A Nanobody Against a BON Domain-Containing Protein

A phenylalanine stood out from a helix of our target, a BON domain-containing protein, offering its greasy ring to a partner. The site ran from there along the helix and across to a neighbouring loop and strand. Every structure and binding effect I describe was predicted by computer, and none was measured.

Here was the target: MRYEIRVDGHMSETLAKAFPELDHVVMSGQTVLYGSVIDEAQLFGLLARCQSLGLHVLEMRQVPE

And here was the starting nanobody: DVQLVESGGGLVQAGGSLRLSCAASGFTFSDYFMYWGRQAPGKGREWVSGIQWDGSFTAYASSVKGRFTISRDNAKNTLYLQMNNLKPEDTALYYCARLTDSDPFYFSDSSFHWGQGTQVTVSS

Modelled complex:
């Protein structure tokens, strides 16, 4: 399953290393983390990591392929 | 002294509704994401839903999306789960959860404070 997690603000290179499972792109004052997620346990773990790092999650959605 | 106390569980027929509550104390509730998890007999615990500290973002497991609604009232330090169109497979012990302050890189059951749970039983 593929997911996108949109967070507010620009993610530094150091902070992006906290998400080795995902790629990221910075656009329009936001950062989108994206990639393959094995199961919902991993997905909720990624959300918990966002909380732990103080990231403001704006959107999470499943994407095709 | 983090405490999470779930309530509102019970026995309900398939197609019915229940509203679960989780009373939180011992921490600043509005600073934390809150989560619901559940554990069916003979199965591992699974995530059900999560909600950001201000309620602006919610997430749901695919098995409950469209039927369950998570919400929070930060003035009352209370987390809610509205469960509609209940099915026998929703039968489980339901827990609310808050992330611990340890900040681990991988998150597991031990990364969270869990309540005692409230039993939901859905009969056909």
């Amino acid at each position: 399953m593929r997911y996108e997690i949109r967070v507010d603000g620009h993610m530094s290179e150091t902070l992006a290393k906290a998400f080795p499972e995902l790629d990221h792109v910075v656009m329009s004052g936001q950062t989108v983390l994206y990639g393959s997620v094995i199961d919902e346990a991993q997905l909720f773990g990624l959300l918990a990591r966002c909380q732990s790092l103080g990231l403001h999650v704006l959107e999470m959605r499943q994407v095709p392929e | 002294d983090v405490q999470l106390v779930e309530s509102g569980g019970g026995l309900v027929q398939a197609g019915g509704s229940l509203r679960l509550s989780c009373a939180a104390s011992g921490f600043t509730f509005s600073d934390y994401f809150m989560y619901w998890g559940r554990q069916a007999p003979g199965k591992g615990r699974e995530w059900v839903s999560g909600i950001q500290w201000d309620g602006s973002f919610t997430a749901y497991a695919s098995s409950v999306k469209g039927r369950f609604t998570i919400s929070r009232d930060n003035a009352k330090n209370t987390l809610y789960l509205q469960m509609n169109n209940l099915k026998p497979e929703d039968t489980a012990l339901y827990y609310c959860a808050r992330l611990t302050d340890s900040d681990p890189f991988y998150f597991s059951d031990s990364s969270f404070h869990w309540g005692q749970g409230t039993q939901v039983t859905v009969s056909s």

Numbering runs sequentially along each chain, without an antibody scheme. That target phenylalanine was F44, and the binder's Y35, W47 and A59 lay against it. All substitutions were made in the binder, each time on the best design so far.

We began with F112L in CDR3, where the phenylalanine only grazed target A48. So here was the deal with this variant: it was predicted to bind worse. It could not be placed confidently on the target, and so faint an original contact hardly explains the loss.

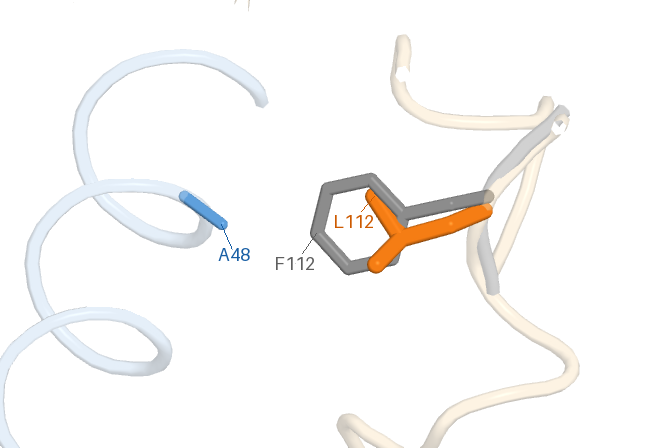
F112L beside target A48, with the old side chain gray, the new one orange and target residues blue, as in all close-ups. Each close-up shows one of several predicted models, with close polar atoms joined by dashes; only those that persist from model to model count as bonds in the text.

Next came Q52Y in CDR2. The glutamine lay against target V57 and hydrogen-bonded to its backbone. The substitution was expected to leave the binder far less able to bind. No reliable arrangement emerged, perhaps because a bulky ring could not reproduce that backbone bond.

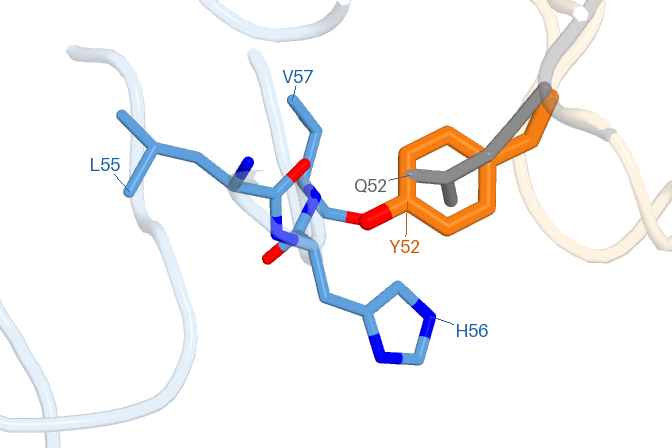
Q52Y laid onto the earlier design's pose, with target L55, H56 and V57.

Y35L replaced the CDR1 tyrosine resting on target F44. The modelled interaction was essentially unaffected. Leucine still covered F44, apparently well enough, though binder L99 lost touch with target Q51. We kept the tyrosine.

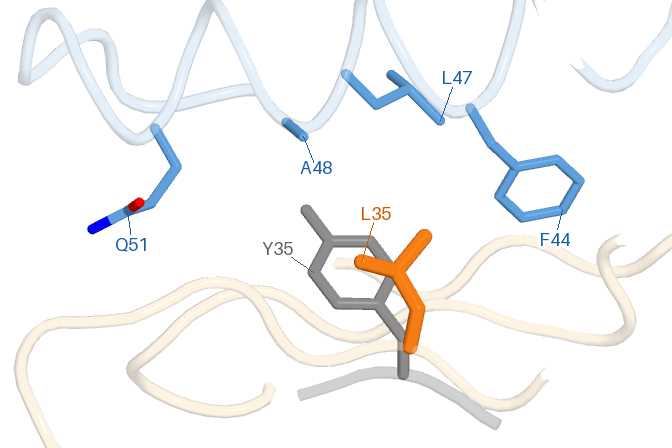
Y35L among target F44, L47, A48 and Q51.

Y32D changed a CDR1 residue that just brushed target Q51. Here was the deal: predicted binding stayed about the same. Aspartate was equally peripheral, which probably explains the tolerance. Binder P104 gained contacts with target R49 and L53, but the start remained the best design so far.

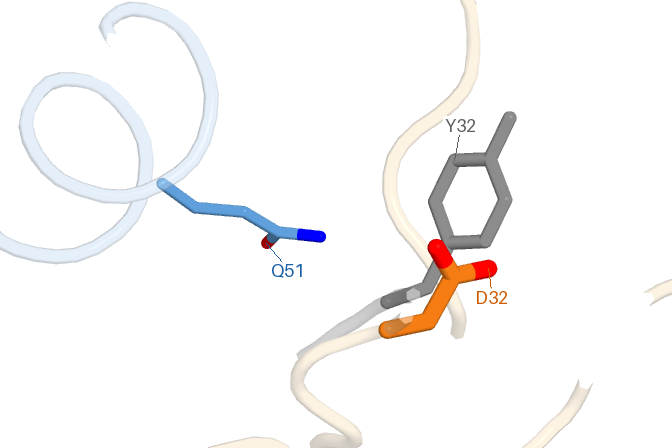
Y32D near target Q51.

F33N exchanged the CDR1 ring that leaned on target Q51. This was expected to leave the binder less able to bind. Its placement became uncertain, suggesting that a small polar side chain supplied too little packing surface.

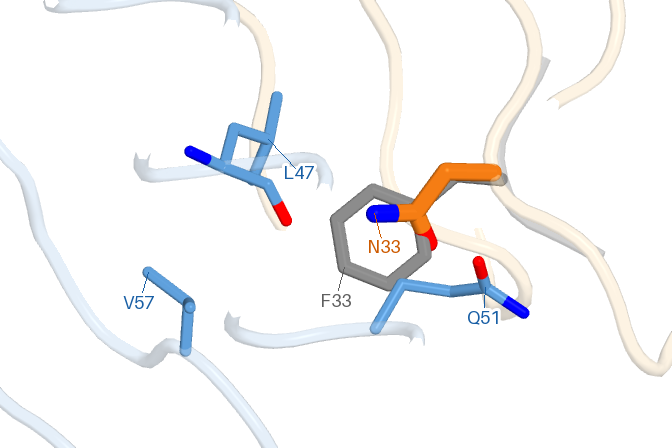
F33N with target L47, Q51 and V57.

Then we had S56N with L99F. In CDR2, S56 skimmed target H56, while in CDR3, L99 sat against target A48, Q51 and S52. The computed interaction suffered, and no dependable complex emerged. Phenylalanine may have crowded the helix, but either substitution could have been responsible.

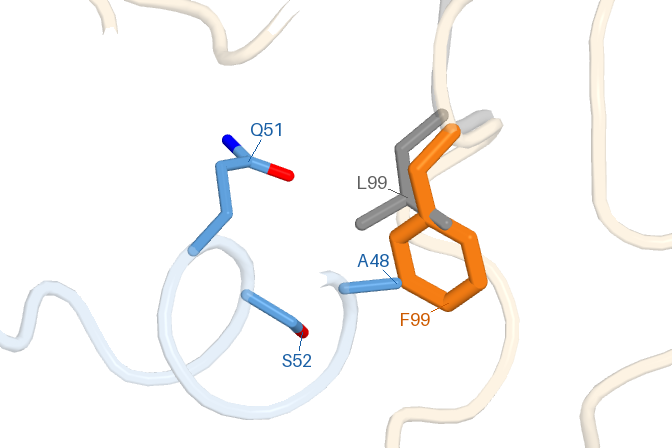
L99F beside target A48, Q51 and S52.

Still on the starting design, we combined F33W and F107Y. Binder F33 touched target Q51, and F107, in CDR3, covered target G45, A48 and R49. The verdict was better predicted binding, making this the best design so far. W33 kept Q51 and reached target L47 and V57, plausibly burying more hydrophobic surface. Y107 lost G45 but hydrogen-bonded to target S52. This design alone could not apportion the credit.

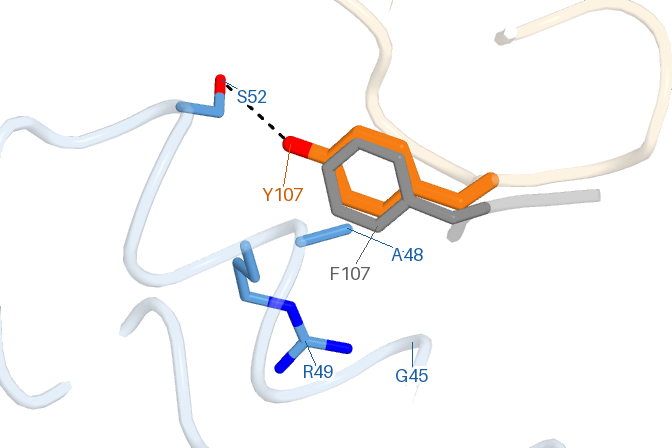
F107Y with target G45, A48, R49 and S52.

W33Y then replaced the tryptophan spanning target L47, Q51 and V57. It was expected to leave the binder less able to bind. Tyrosine hydrogen-bonded to the backbone of target L55 but lost V57, so the broader ring seemed worth more than the added bond.

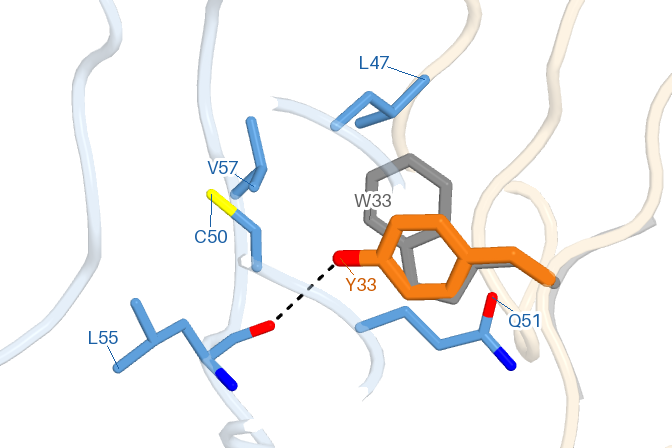
W33Y among target L47, Q51, L55 and V57.

G50L and P104Q came together. In CDR2, G50 scarcely reached target F44, and in CDR3, P104 scarcely reached target S52. The predicted interaction benefited, and both were carried forward. L50 nestled against target F44 and L47, while Q104 made no lasting contact. Binder Y35 shifted from F44 to target A48, and contacts with target H56 fell away. Leucine probably filled a gap, though neither substitution was tried alone.

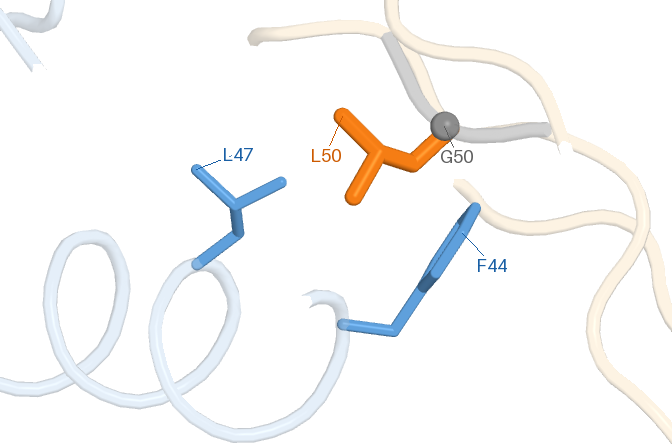
G50L beside target F44 and L47.

F57W enlarged the CDR2 ring lying across target L47, V57, E59 and M60. So here was the deal: predicted binding was far worse. Tryptophan kept those neighbours and added target L58, so the contacts don't explain the drop. Touching more did not mean fitting better.

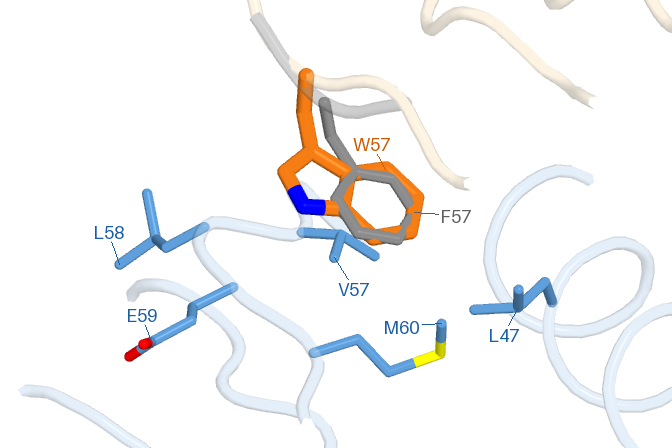
F57W with target L47, V57, L58, E59 and M60.

L50Y changed the leucine tucked against target F44 and L47. The binder was expected to be far less able to bind. No trustworthy placement emerged, and I suspect the space that accepted leucine was too tight for tyrosine.

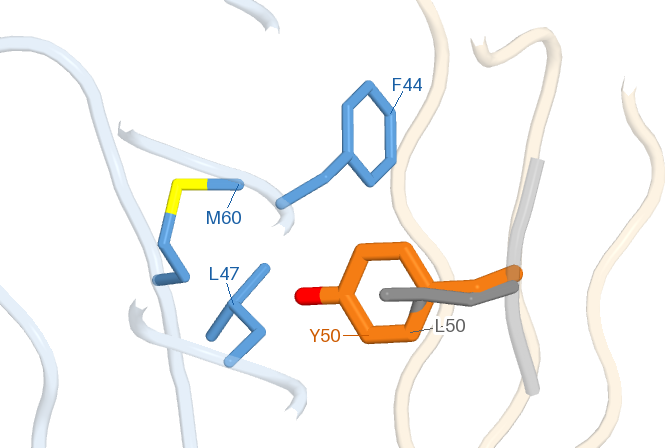
L50Y near target F44, L47 and M60.

Y107F removed the hydroxyl from a tyrosine that touched target A48 and R49 and hydrogen-bonded to S52. The modelled interaction benefited, giving a new best design so far. The restored phenylalanine packed against all three, so the bond may not have repaid the cost of taking a hydroxyl out of water. This also pointed to W33 as the source of the earlier paired gain.

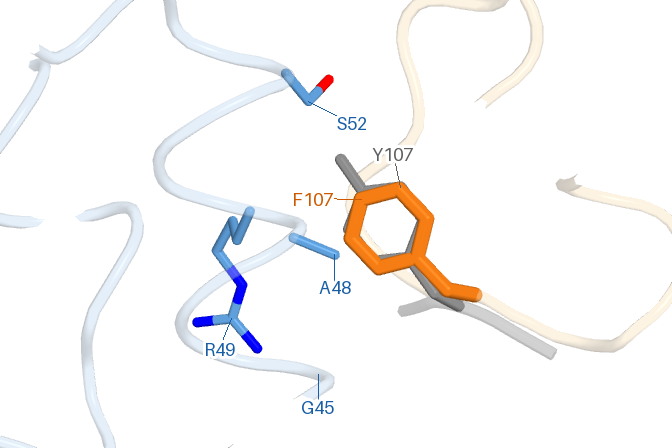
Y107F with target G45, A48, R49 and S52.

W53H was in CDR2, where the tryptophan had originally touched target Q51 and G54 through H56 but by now had no stable partner. The verdict here was better predicted binding, and we kept it. Histidine only brushed target H56, while binder D54 and S56 gained hydrogen bonds to that residue. Perhaps the smaller ring let the loop settle.

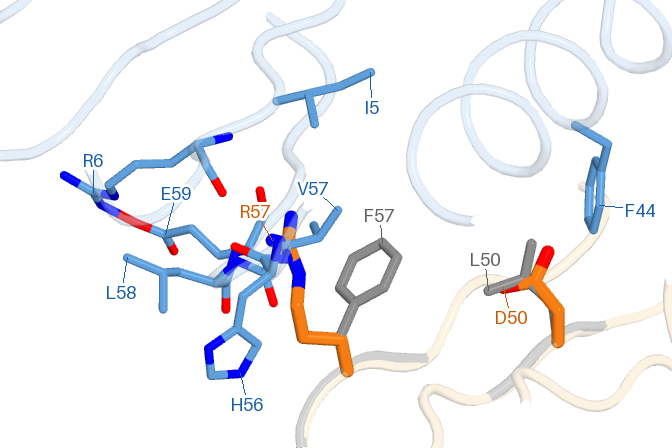
F57R and L50D laid onto the earlier design's pose, with target F44, H56, V57 and E59.

That account ran one step ahead, because just before W53H, the Y107F design had received L50D with F57R. Binder L50 touched target F44 and L47, and F57 covered target L47, V57, E59 and M60. The pair was expected to leave the binder far less able to bind, and was dropped. No convincing complex formed, probably because charges were costly against this largely hydrophobic surface, though their effects could not be separated. W53H followed, and was the best design so far from there.

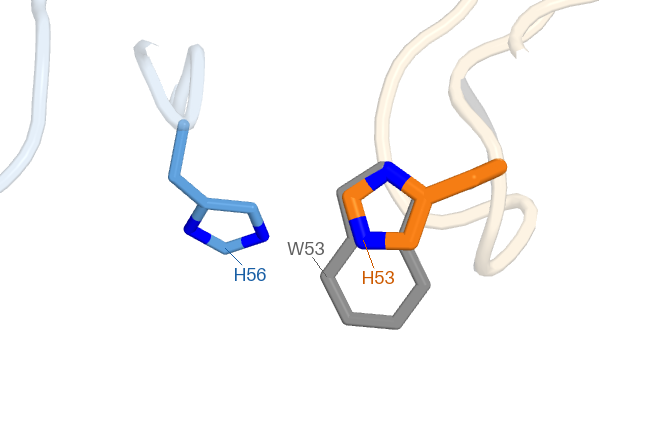
W53H beside target H56.

F105Y altered a CDR3 ring that touched target A18 and R49, with a backbone hydrogen bond to R49. The computed interaction was largely unaffected. Tyrosine held on to R49 and traded A18 for target L53, apparently an even exchange, so phenylalanine stayed.

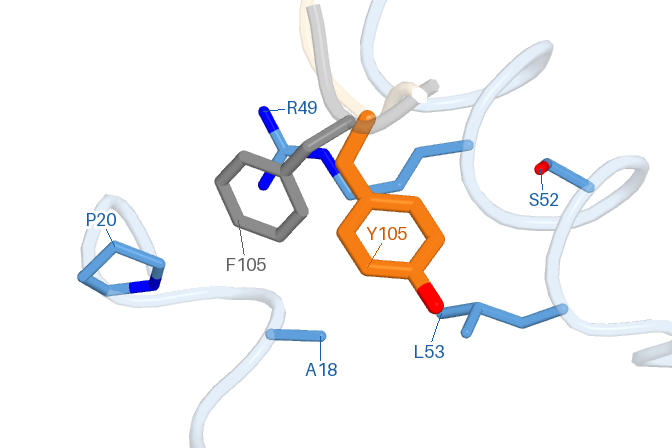
F105Y among target A18, P20, R49, S52 and L53.

Y35I came with F112Y. Binder Y35 now hydrogen-bonded to target Q51, and F112 grazed target A48. Here was the deal: predicted binding was far worse. Neither new residue held a steady contact, and CDR3 lost backbone bonds to target R49 and S52, although new ones formed to Q51. That rearrangement may have been the cost, but neither substitution can take the blame alone.

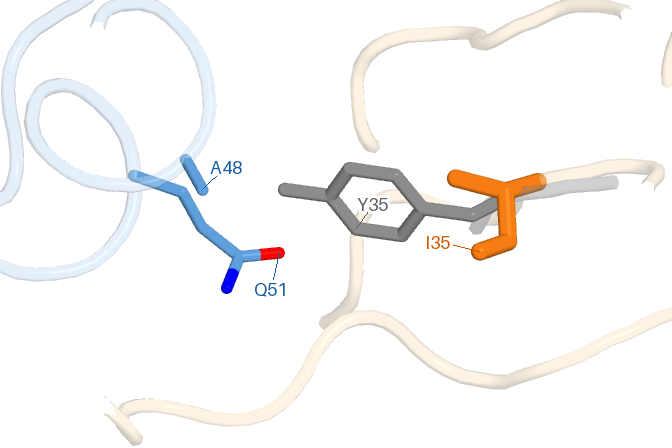
Y35I near target A48 and Q51.

Y32F and A59G changed two light contacts, binder Y32 with target Q51, and A59, in CDR2, with target F44, L47 and M60. The pair was expected to leave the binder less able to bind. F32 still skimmed Q51, while G59 no longer reached L47. Since position 32 had tolerated aspartate, I lean toward the lost methyl or a looser backbone as the cause.

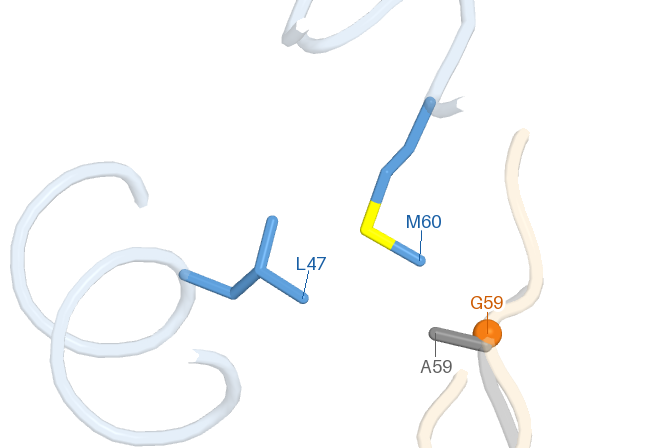
A59G beside target L47 and M60.

W33V shrank the side chain bridging target L47, Q51 and V57. The predicted interaction suffered greatly. Valine retained only Q51, and hydrogen bonds to target H56 and S52 disappeared elsewhere. It was presumably too short to span the patch.

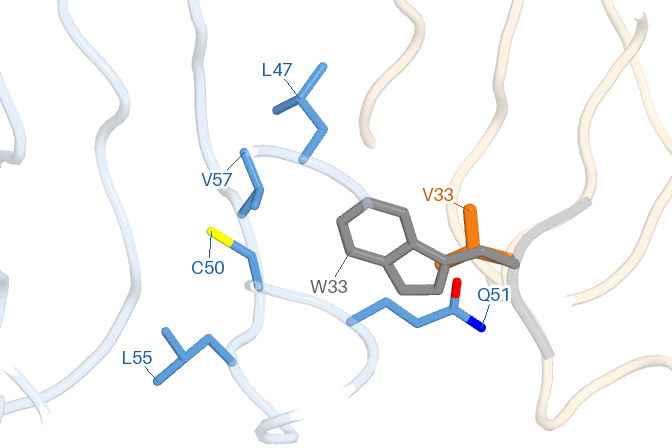
W33V among target L47, Q51, L55 and V57.

Q52N shortened the glutamine that lay against target H56 and V57 and bonded to the V57 backbone. The verdict was far worse predicted binding, with no secure placement. Asparagine offers the same amide on a shorter arm, so, taken with the tyrosine result, precise reach seemed to matter.

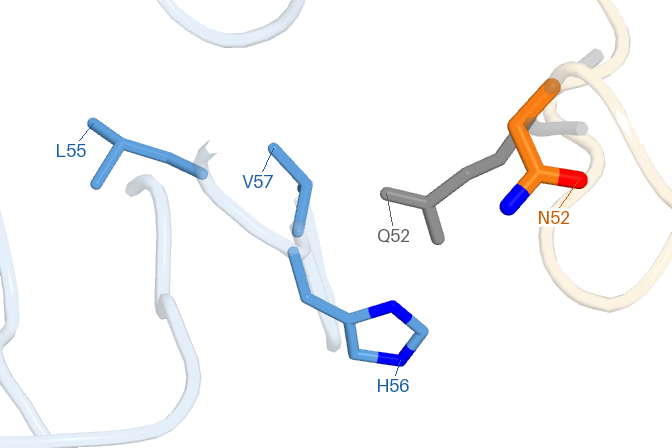
Q52N with target L55, H56 and V57.

The best design overall was therefore the one produced by W53H. It differed from the start by F33W, G50L, W53H and P104Q, and was predicted to bind far better, with a confidently modelled interface.

Here was its sequence: DVQLVESGGGLVQAGGSLRLSCAASGFTFSDYWMYWGRQAPGKGREWVSLIQHDGSFTAYASSVKGRFTISRDNAKNTLYLQMNNLKPEDTALYYCARLTDSDQFYFSDSSFHWGQGTQVTVSS

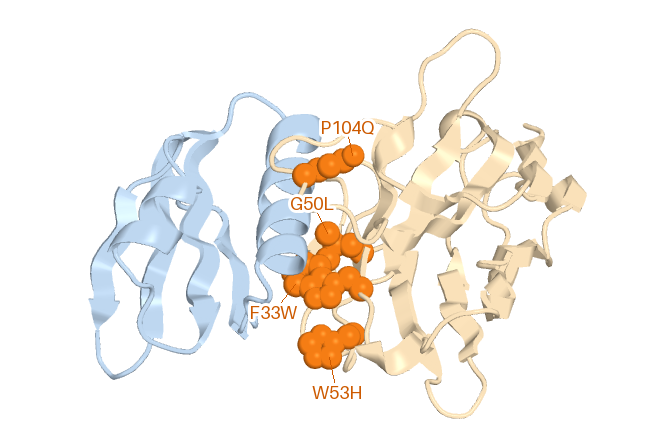
The whole final complex, with the target pale blue, the binder pale orange and side chains that differ from the start as orange spheres.

So what did this target want? The predictions favored well-sized hydrophobic side chains over target F44, L47, V57 and M60: tryptophan at binder position 33, leucine at 50 and phenylalanine at 57, beside framework W47. They favored glutamine at 52 to reach the target's V57 backbone, histidine over tryptophan at 53, and phenylalanine over tyrosine at 107, against target A48 and R49. Around that core, binder Y35 bonded to target Q51, D54 and S56 to target H56, and S62 to target E40, while L99 and F105 lay along the helix. The predictions argued against shrinking 33, changing the reach of 52, and putting larger rings or a pair of charges at 50 and 57.